Biochemist: The target is a putative Se/S carrier protein-like domain-containing protein from Clostridiaceae, with this sequence: MSSTTFSIVAFTSTHDAIRSETEIKREGIACRLIPTPPEVSAGCGLALRIAPEDEEAVRQILARCEVAGAYYSLTRDGSERRVERRDC

The starting nanobody, numbered sequentially along its chain, is: QVQLQESGGGLVQPGGSLRLSCAASGRIGSTDLSSWFRQAPGKEREFVAVAIWSDGRQFYADSVQGRFTVSRDDAKNTVYLQMNSLKPEDTAVYYCAILVIKSRRSAVEYWGQGTQVTVSS

Predicted starting complex, target first:
């Protein structure tokens, strides 16, 4: 059975979450705001979901915009859900 | 100098409803985003809900999805949290926050002082 994995970017401020979505979409990369998964300890309640293959580009975009984010992987496998912190 | 003040808290039985209000003491500009957090005794503050007024999207913590609704009254410059089907685990101090975006890279976030909600028989 296949599983589906996404990259999640968590933010400490709602302004950074909204601004990040805008800047990433301006670069032609699909993303959308989601409620921060309960497994993620974030301060603002909003996170971005992006395709894993776009994560490196997203990291570069956000660095240029001076937005800090914490990166996680979210894997869905049937009814099971796993969230793991990603460093660098 | 500007402060937000929550009101509408109190004691309610399980299954009951409350509506919290959040109003500013002075001028804060256009409200771009409103959020609600809560903190139970001995626990970390947790996210409850957020509304992005510019595009109408709203997001809720899983524990309150379908039971809580954020709204606002622009004429009164007031944000509301409607809480239905309340459970004992909803007992907490509730805080509102309002984000006012000043420019692409600058925003001000205002926080309230909190209002107690107690759900108990």
């Amino acid at each position: 059975m296949s599983s589906t994995t996404f990259s999640i970017v968590a933010f400490t401020s709602t302004h950074d979450a909204i601004r990040s979505e805008t800047e990433i979409k301006r670069e032609g990369i699909a993303c959308r705001l989601i409620p921060t998964p309960p497994e993620v300890s974030a301060g603002c309640g909003l996170a971005l979901r992006i395709a894993p293959e776009d994560e490196e580009a997203v990291r570069q975009i956000l660095a240029r915009c001076e937005v800090a984010g914490a990166y996680y992987s979210l894997t869905r496998d049937g009814s099971e859900r796993r969230v793991e912190r990603r460093d660098c | 100098q500007v402060q937000l003040q929550e009101s509408g808290g109190g004691l309610v039985q399980p299954g009951g409803s409350l509506r919290l209000s959040c109003a500013a003491s002075g001028r804060i500009g256009s409200t771009d985003l409103s959020s609600w957090f809560r903190q139970a005794p001995g626990k970390e503050r947790e996210f409850v809900a957020v509304a992005i007024w510019s595009d109408g999207r709203q997001f809720y913590a899983d524990s309150v999805q379908g039971r809580f609704t954020v709204s606002r009254d622009d004429a009164k410059n007031t944000v509301y949290l409607q809480m239905n089907s309340l459970k004992p685990e909803d007992t907490a101090v509730y805080y509102c926050a309002i984000l006012v975006i000043k420019s692409r890279r600058s925003a001000v976030e205002y926080w309230g002082q909190g209002t107690q909600v107690t759900v108990s028989s």

Structural biologist: Every structure and outcome here is a computed prediction, with no laboratory measurement behind it.

Biochemist: What does I to H at position 101 of the nanobody do?

Structural biologist: It underperforms the starting design badly in silico. I101, in CDR3, packs against H15 on a target helix, and with histidine the complex has no reliable pose. A polar ring may fit there less well than a flexible aliphatic chain. The start remains the incumbent, our best design so far.

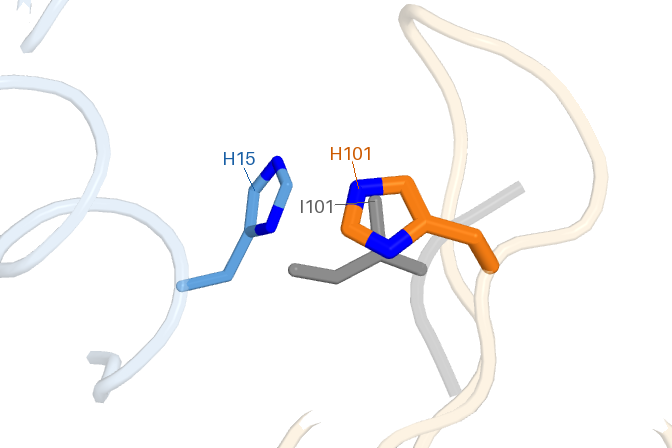
I to H at position 101 beside target H15, with the old side chain gray, the new one orange and target residues blue. Throughout, dashed lines are the polar contacts of just the one model drawn; only those that persist from model to model count as bonds in the text.

Biochemist: What about L to P at position 33, I to L at 52 and A to S at 107 together?

Structural biologist: Predicted affinity rises sharply, making this variant the incumbent. In CDR1, the binder's L33 touches target T14 and I18, while proline keeps only I18. In CDR2, leucine packs on I18 as isoleucine does. In CDR3, serine keeps alanine's contact with target H15 and adds a hydrogen bond. That bond or a stiffer CDR1 could help, but no mutation can be credited separately.

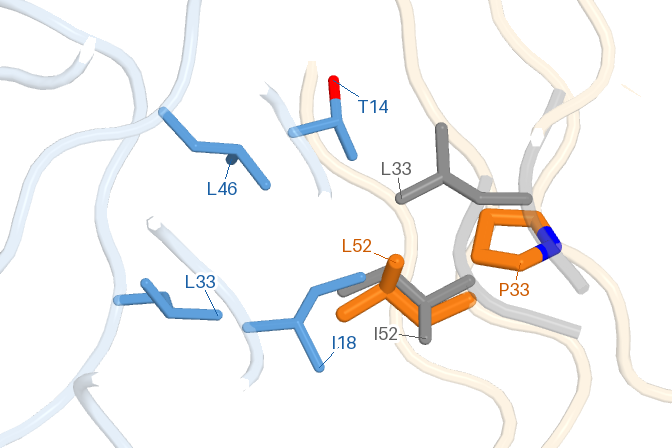
L to P at position 33 and I to L at 52, with target T14, I18, L33 and L46.

Biochemist: With those in place, how does L to A at position 52 fare?

Structural biologist: It is predicted to destabilize the complex severely, and no dependable pose emerges. The binder's L52 rests against target I18, and alanine's methyl group is probably too short to cover that hydrophobic surface. Leucine stays.

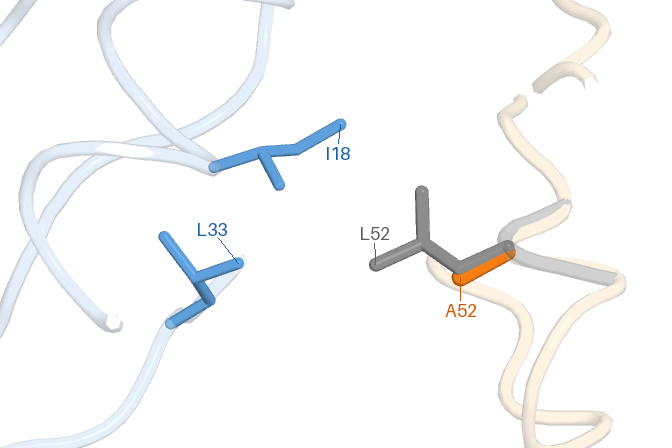
L to A at position 52, laid onto the incumbent's pose, with target I18 and L33.

Biochemist: And F to Y at position 59, R to A at 105 and S to D at 107?

Structural biologist: This variant falls far below the incumbent in predicted affinity, with no trustworthy pose. In the incumbent, CDR2's F59 lies on target L33, I34, P35 and L46, R105 in CDR3 sits near the like-charged target R19, and S107 hydrogen-bonds to target H15. A hydroxyl on the hydrophobic patch or a new charge beside H15 could be costly, but the effects can't be separated.

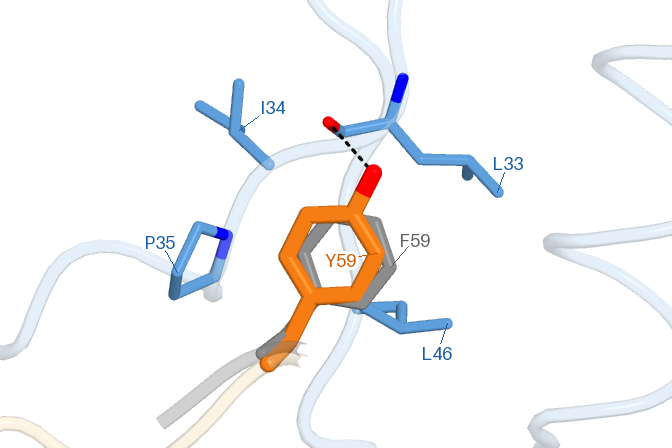
F to Y at position 59, with target L33, I34, P35 and L46.

Biochemist: What happens with L to D at position 99?

Structural biologist: It outperforms the incumbent in silico and takes its place. L99, in CDR3, only packs on target T14 and H15. Aspartate still touches T14 and hydrogen-bonds to the backbone of both. They lie at the start of a helix, where free amide groups typically welcome a carboxylate, which may explain the gain.

Nearby contacts shift too. The binder's P33 reaches target T14, framework F47 reaches P35, and L52 reaches L46. F59 leaves target I34, while R104 loses both a salt bridge to target E23 and its proximity to the like-charged R26.

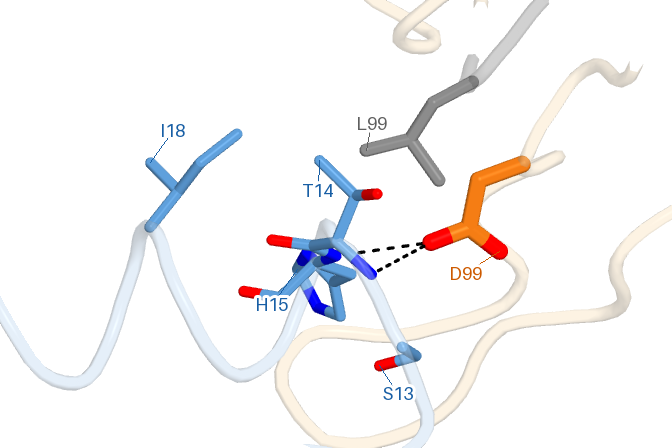
L to D at position 99, with target S13, T14, H15 and I18.

Biochemist: Building on that, what of S to W at position 35, F to Y at 59 and I to V at 101?

Structural biologist: Predicted affinity falls steeply, and the variant can't be placed with confidence. S35 in CDR1 only grazes target T14, so tryptophan may lack room. Tyrosine again brings a hydroxyl to the hydrophobic patch under F59, and valine shortens the side chain against target H15. Any of them could be responsible, and none is kept.

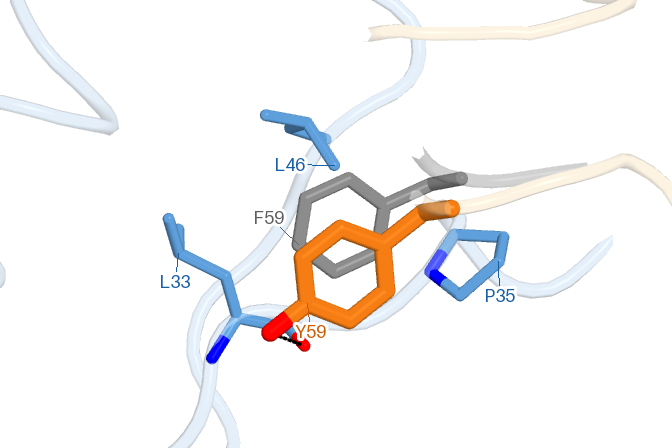
F to Y at position 59, with target L33, P35 and L46.

Biochemist: How about P to A at position 33, I to K at 101 and R to N at 104?

Structural biologist: The trio underperforms the incumbent by a wide margin in silico. Alanine only brushes target T14, where proline packs. Lysine finds no steady partner in place of isoleucine's contact with target H15. Asparagine skims H15 and R19, without R104's backbone hydrogen bond to H15. The binder also loses D99's bond to T14 and S103's to H15. The hold on this helix seems to loosen broadly, though the blame can't be divided.

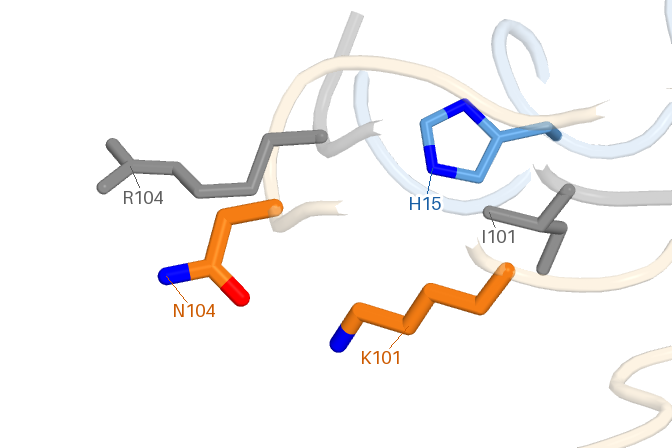
R to N at position 104 and I to K at 101, with target H15.

Biochemist: What does R to Y at position 57 give?

Structural biologist: A large drop in predicted affinity, and no credible pose. R57, in CDR2, forms a salt bridge with E21 on the target helix, despite the like-charged K25 nearby. Tyrosine offers bulk and a hydroxyl but no positive charge, so losing that pairing is the likely cost.

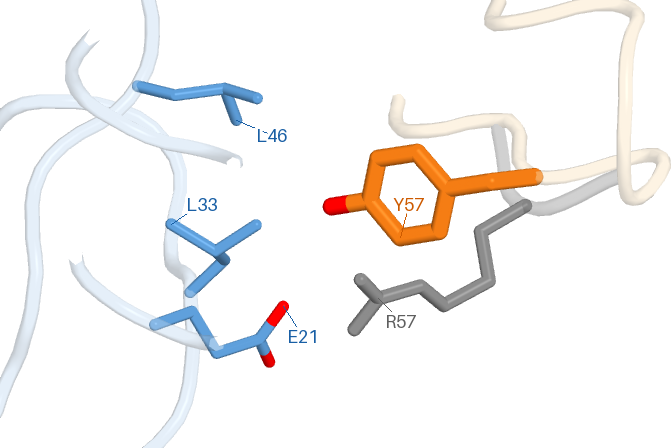
R to Y at position 57, laid onto the incumbent's pose, with target E21, L33 and L46.

Biochemist: And R to V at position 57?

Structural biologist: Valine is also predicted to destabilize the complex greatly, leaving the pose uncertain. It is short and nonpolar, so it cannot pair with target E21. Removing any repulsion from K25 apparently doesn't compensate.

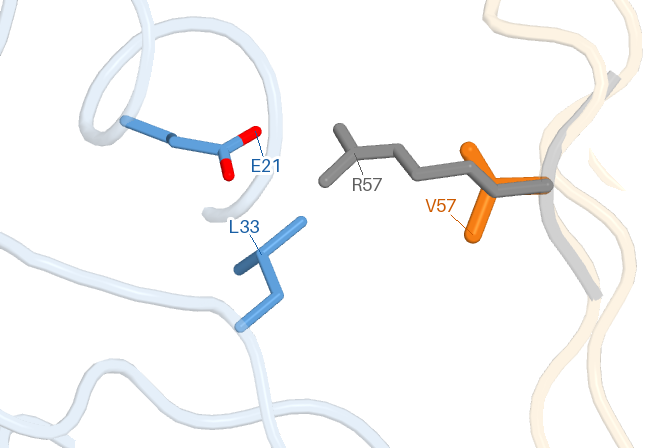
R to V at position 57, laid onto the incumbent's pose, with target E21 and L33.

Biochemist: How does F to L at position 59 compare?

Structural biologist: It underperforms the incumbent in silico. Leucine touches the same target residues, L33, P35 and L46, and framework F37 even gains a contact with target G45. The contacts alone don't explain the loss, though a broad aromatic ring may cover the patch more fully. Phenylalanine stays.

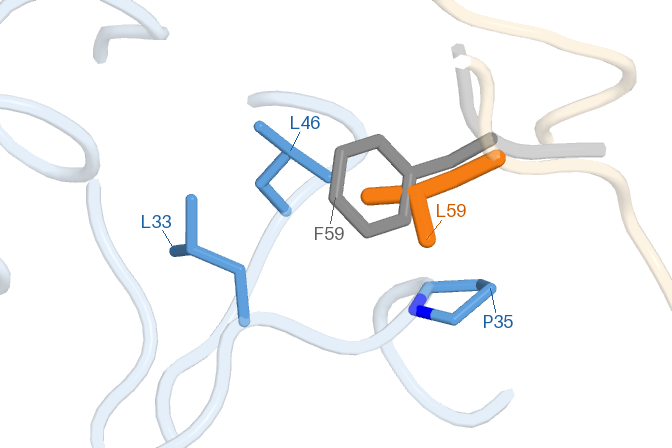
F to L at position 59, with target L33, P35 and L46.

Biochemist: What about F to N at position 59, S to G at 103 and R to G at 104?

Structural biologist: Predicted affinity plunges, with no reliable pose. Asparagine puts a small polar group on the hydrophobic patch. The incumbent's S103 and R104 both make backbone hydrogen bonds to target H15, and although glycines could make those too, they may leave CDR3 too floppy. Either or both could contribute.

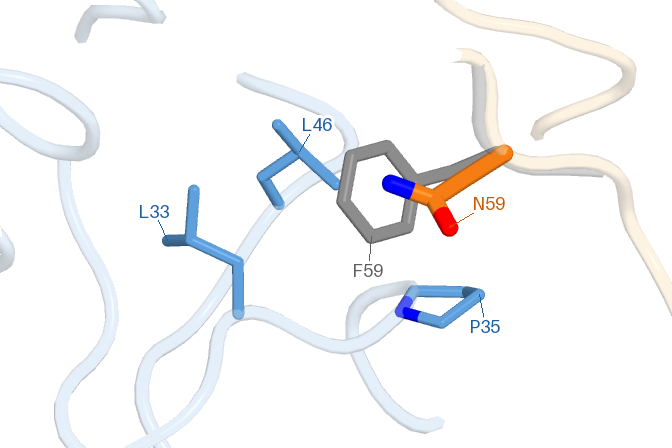
F to N at position 59, laid onto the incumbent's pose, with target L33, P35 and L46.

Biochemist: What comes of R to H at position 104 alone?

Structural biologist: Predicted affinity is essentially unchanged, so the incumbent stands. Histidine preserves the backbone hydrogen bond to target H15, suggesting that the main chain's position matters more here than arginine's charge.

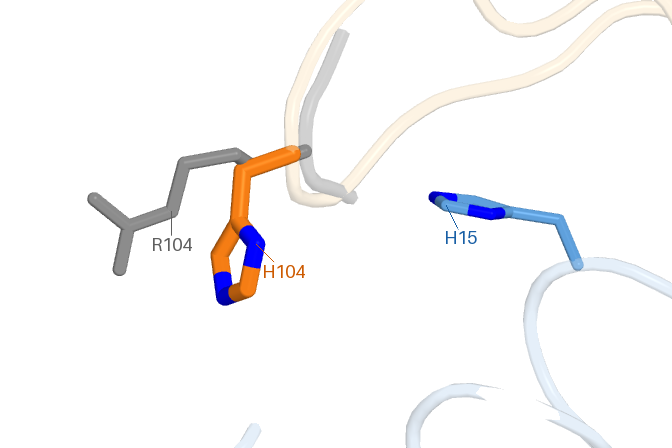
R to H at position 104, with target H15.

Biochemist: And I to R at position 101?

Structural biologist: It performs on a par with the incumbent in silico and isn't adopted. Arginine packs on target H15, as isoleucine does, and adds a hydrogen bond. The binder's D32, P33 and D99 also gain contacts with H15, but S103 and R104 lose their bonds to it, and R105 leaves target R19. The gains and losses appear to cancel.

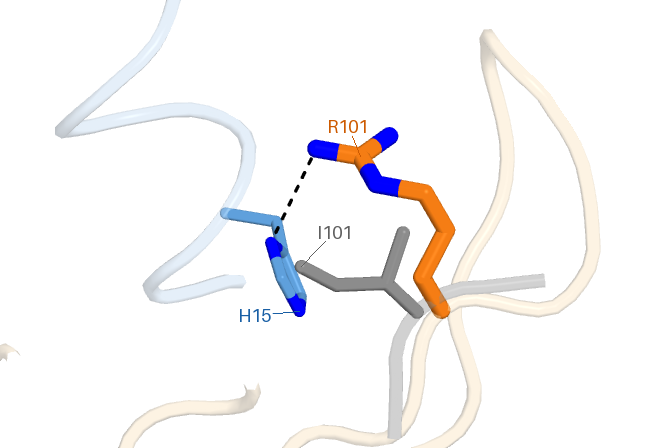
I to R at position 101, with target H15.

Biochemist: What is the effect of P to H at position 33?

Structural biologist: It is predicted to destabilize the complex substantially. Histidine touches target T14, H15 and I18, where proline packs only on T14. Yet the binder's D99 loses its hydrogen bonds to the T14 and H15 backbone, and L52 loses target L46. The larger ring seems to displace contacts worth more than its own, so proline stays.

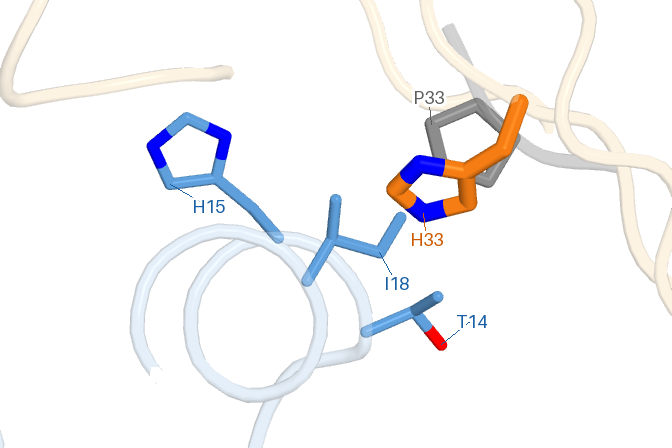
P to H at position 33, with target T14, H15 and I18.

Biochemist: How does S to R at position 107 do?

Structural biologist: Predicted affinity falls, and serine is retained. In this incumbent, S107 simply packs on target H15. Arginine reaches S13, H15 and D16 and forms a salt bridge with D16, but also approaches the target's positive R19. The binder's D32, P33 and D99 gain contacts with H15, while S103 and R104 lose theirs and R105 leaves R19. A similar rearrangement is neutral with arginine at 101, so repulsion from R19 may tip the balance.

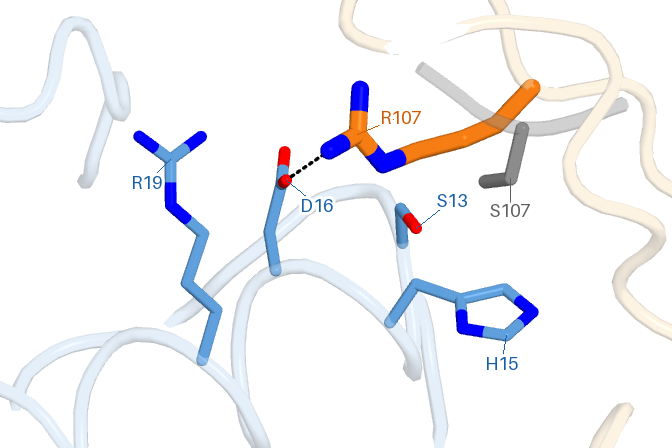
S to R at position 107, with target S13, H15, D16 and R19.

Biochemist: What about L to F at position 52?

Structural biologist: The variant underperforms heavily in silico and has no dependable pose. L52 fits against target I18 and L46, where a rigid ring may be too bulky. Taken with the alanine result, this suggests a space suited to a medium aliphatic side chain.

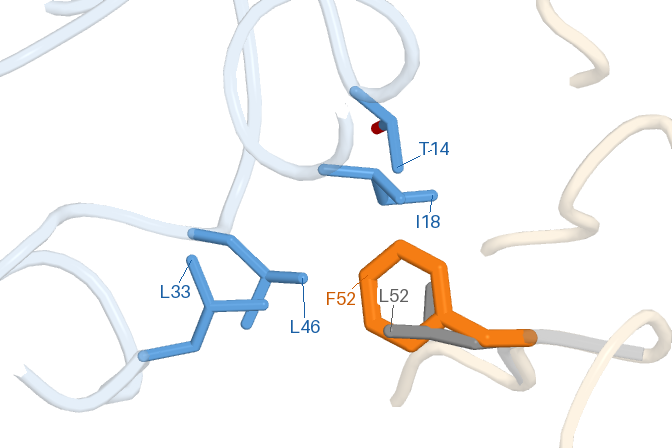
L to F at position 52, laid onto the incumbent's pose, with target T14, I18, L33 and L46.

Biochemist: And R to M at position 57?

Structural biologist: Predicted affinity falls a long way, again without a convincing pose. Methionine has much of arginine's length and flexibility but cannot form the salt bridge with target E21. Alongside tyrosine and valine, it points to charge as the missing ingredient.

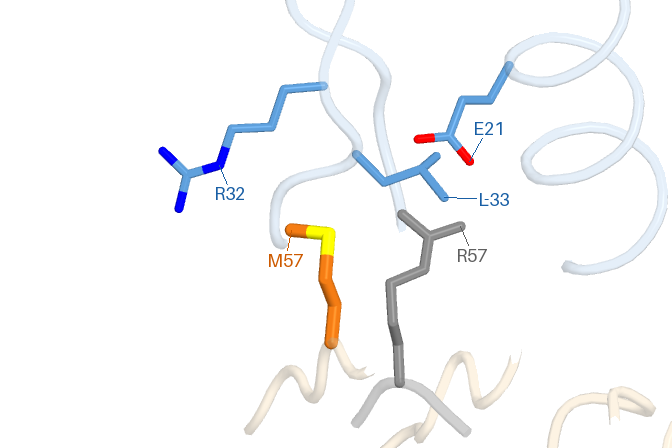
R to M at position 57, with target E21, R32 and L33.

Biochemist: Which design is best overall?

Structural biologist: The one with L to P at position 33, I to L at 52, L to D at 99 and A to S at 107. It far outperforms the start in silico, and its interface is predicted with confidence. Its sequence is: QVQLQESGGGLVQPGGSLRLSCAASGRIGSTDPSSWFRQAPGKEREFVAVALWSDGRQFYADSVQGRFTVSRDDAKNTVYLQMNSLKPEDTAVYYCAIDVIKSRRSSVEYWGQGTQVTVSS

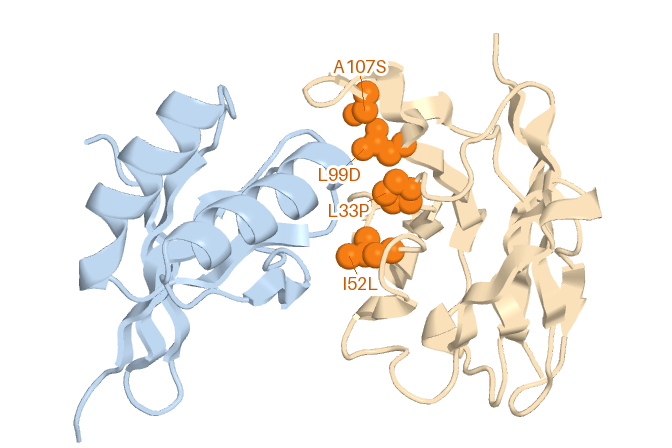
The whole final complex, with the target pale blue, the binder pale orange and side chains that differ from the start as orange spheres.

Biochemist: So what does this target want from a binder?

Structural biologist: The predictions favor hydrophobic cover for target I18, L33, P35 and L46, with leucine at binder position 52 and phenylalanine at 59. The binder's V50 adds packing on L46, and framework F37 and F47 meet the target's C44 and G45 loop, though those three are never varied.

Along the target helix, they favor aspartate at 99 for the T14 and H15 backbone, a compact proline at 33, and arginine at 57 for E21. CDR3 surrounds target H15 with packing from I101 and S107 and backbone bonds from 103 and 104, while R105 pairs with target E66. Arginine at 101 and histidine at 104 are each tolerated.

The predictions argue against an uncharged residue at 57, a much smaller or bulkier one at 52, leucine at 59, histidine at 33 or 101, and arginine at 107. Extra contacts appear to be of little use when they cost the hydrogen bonds around T14 and H15.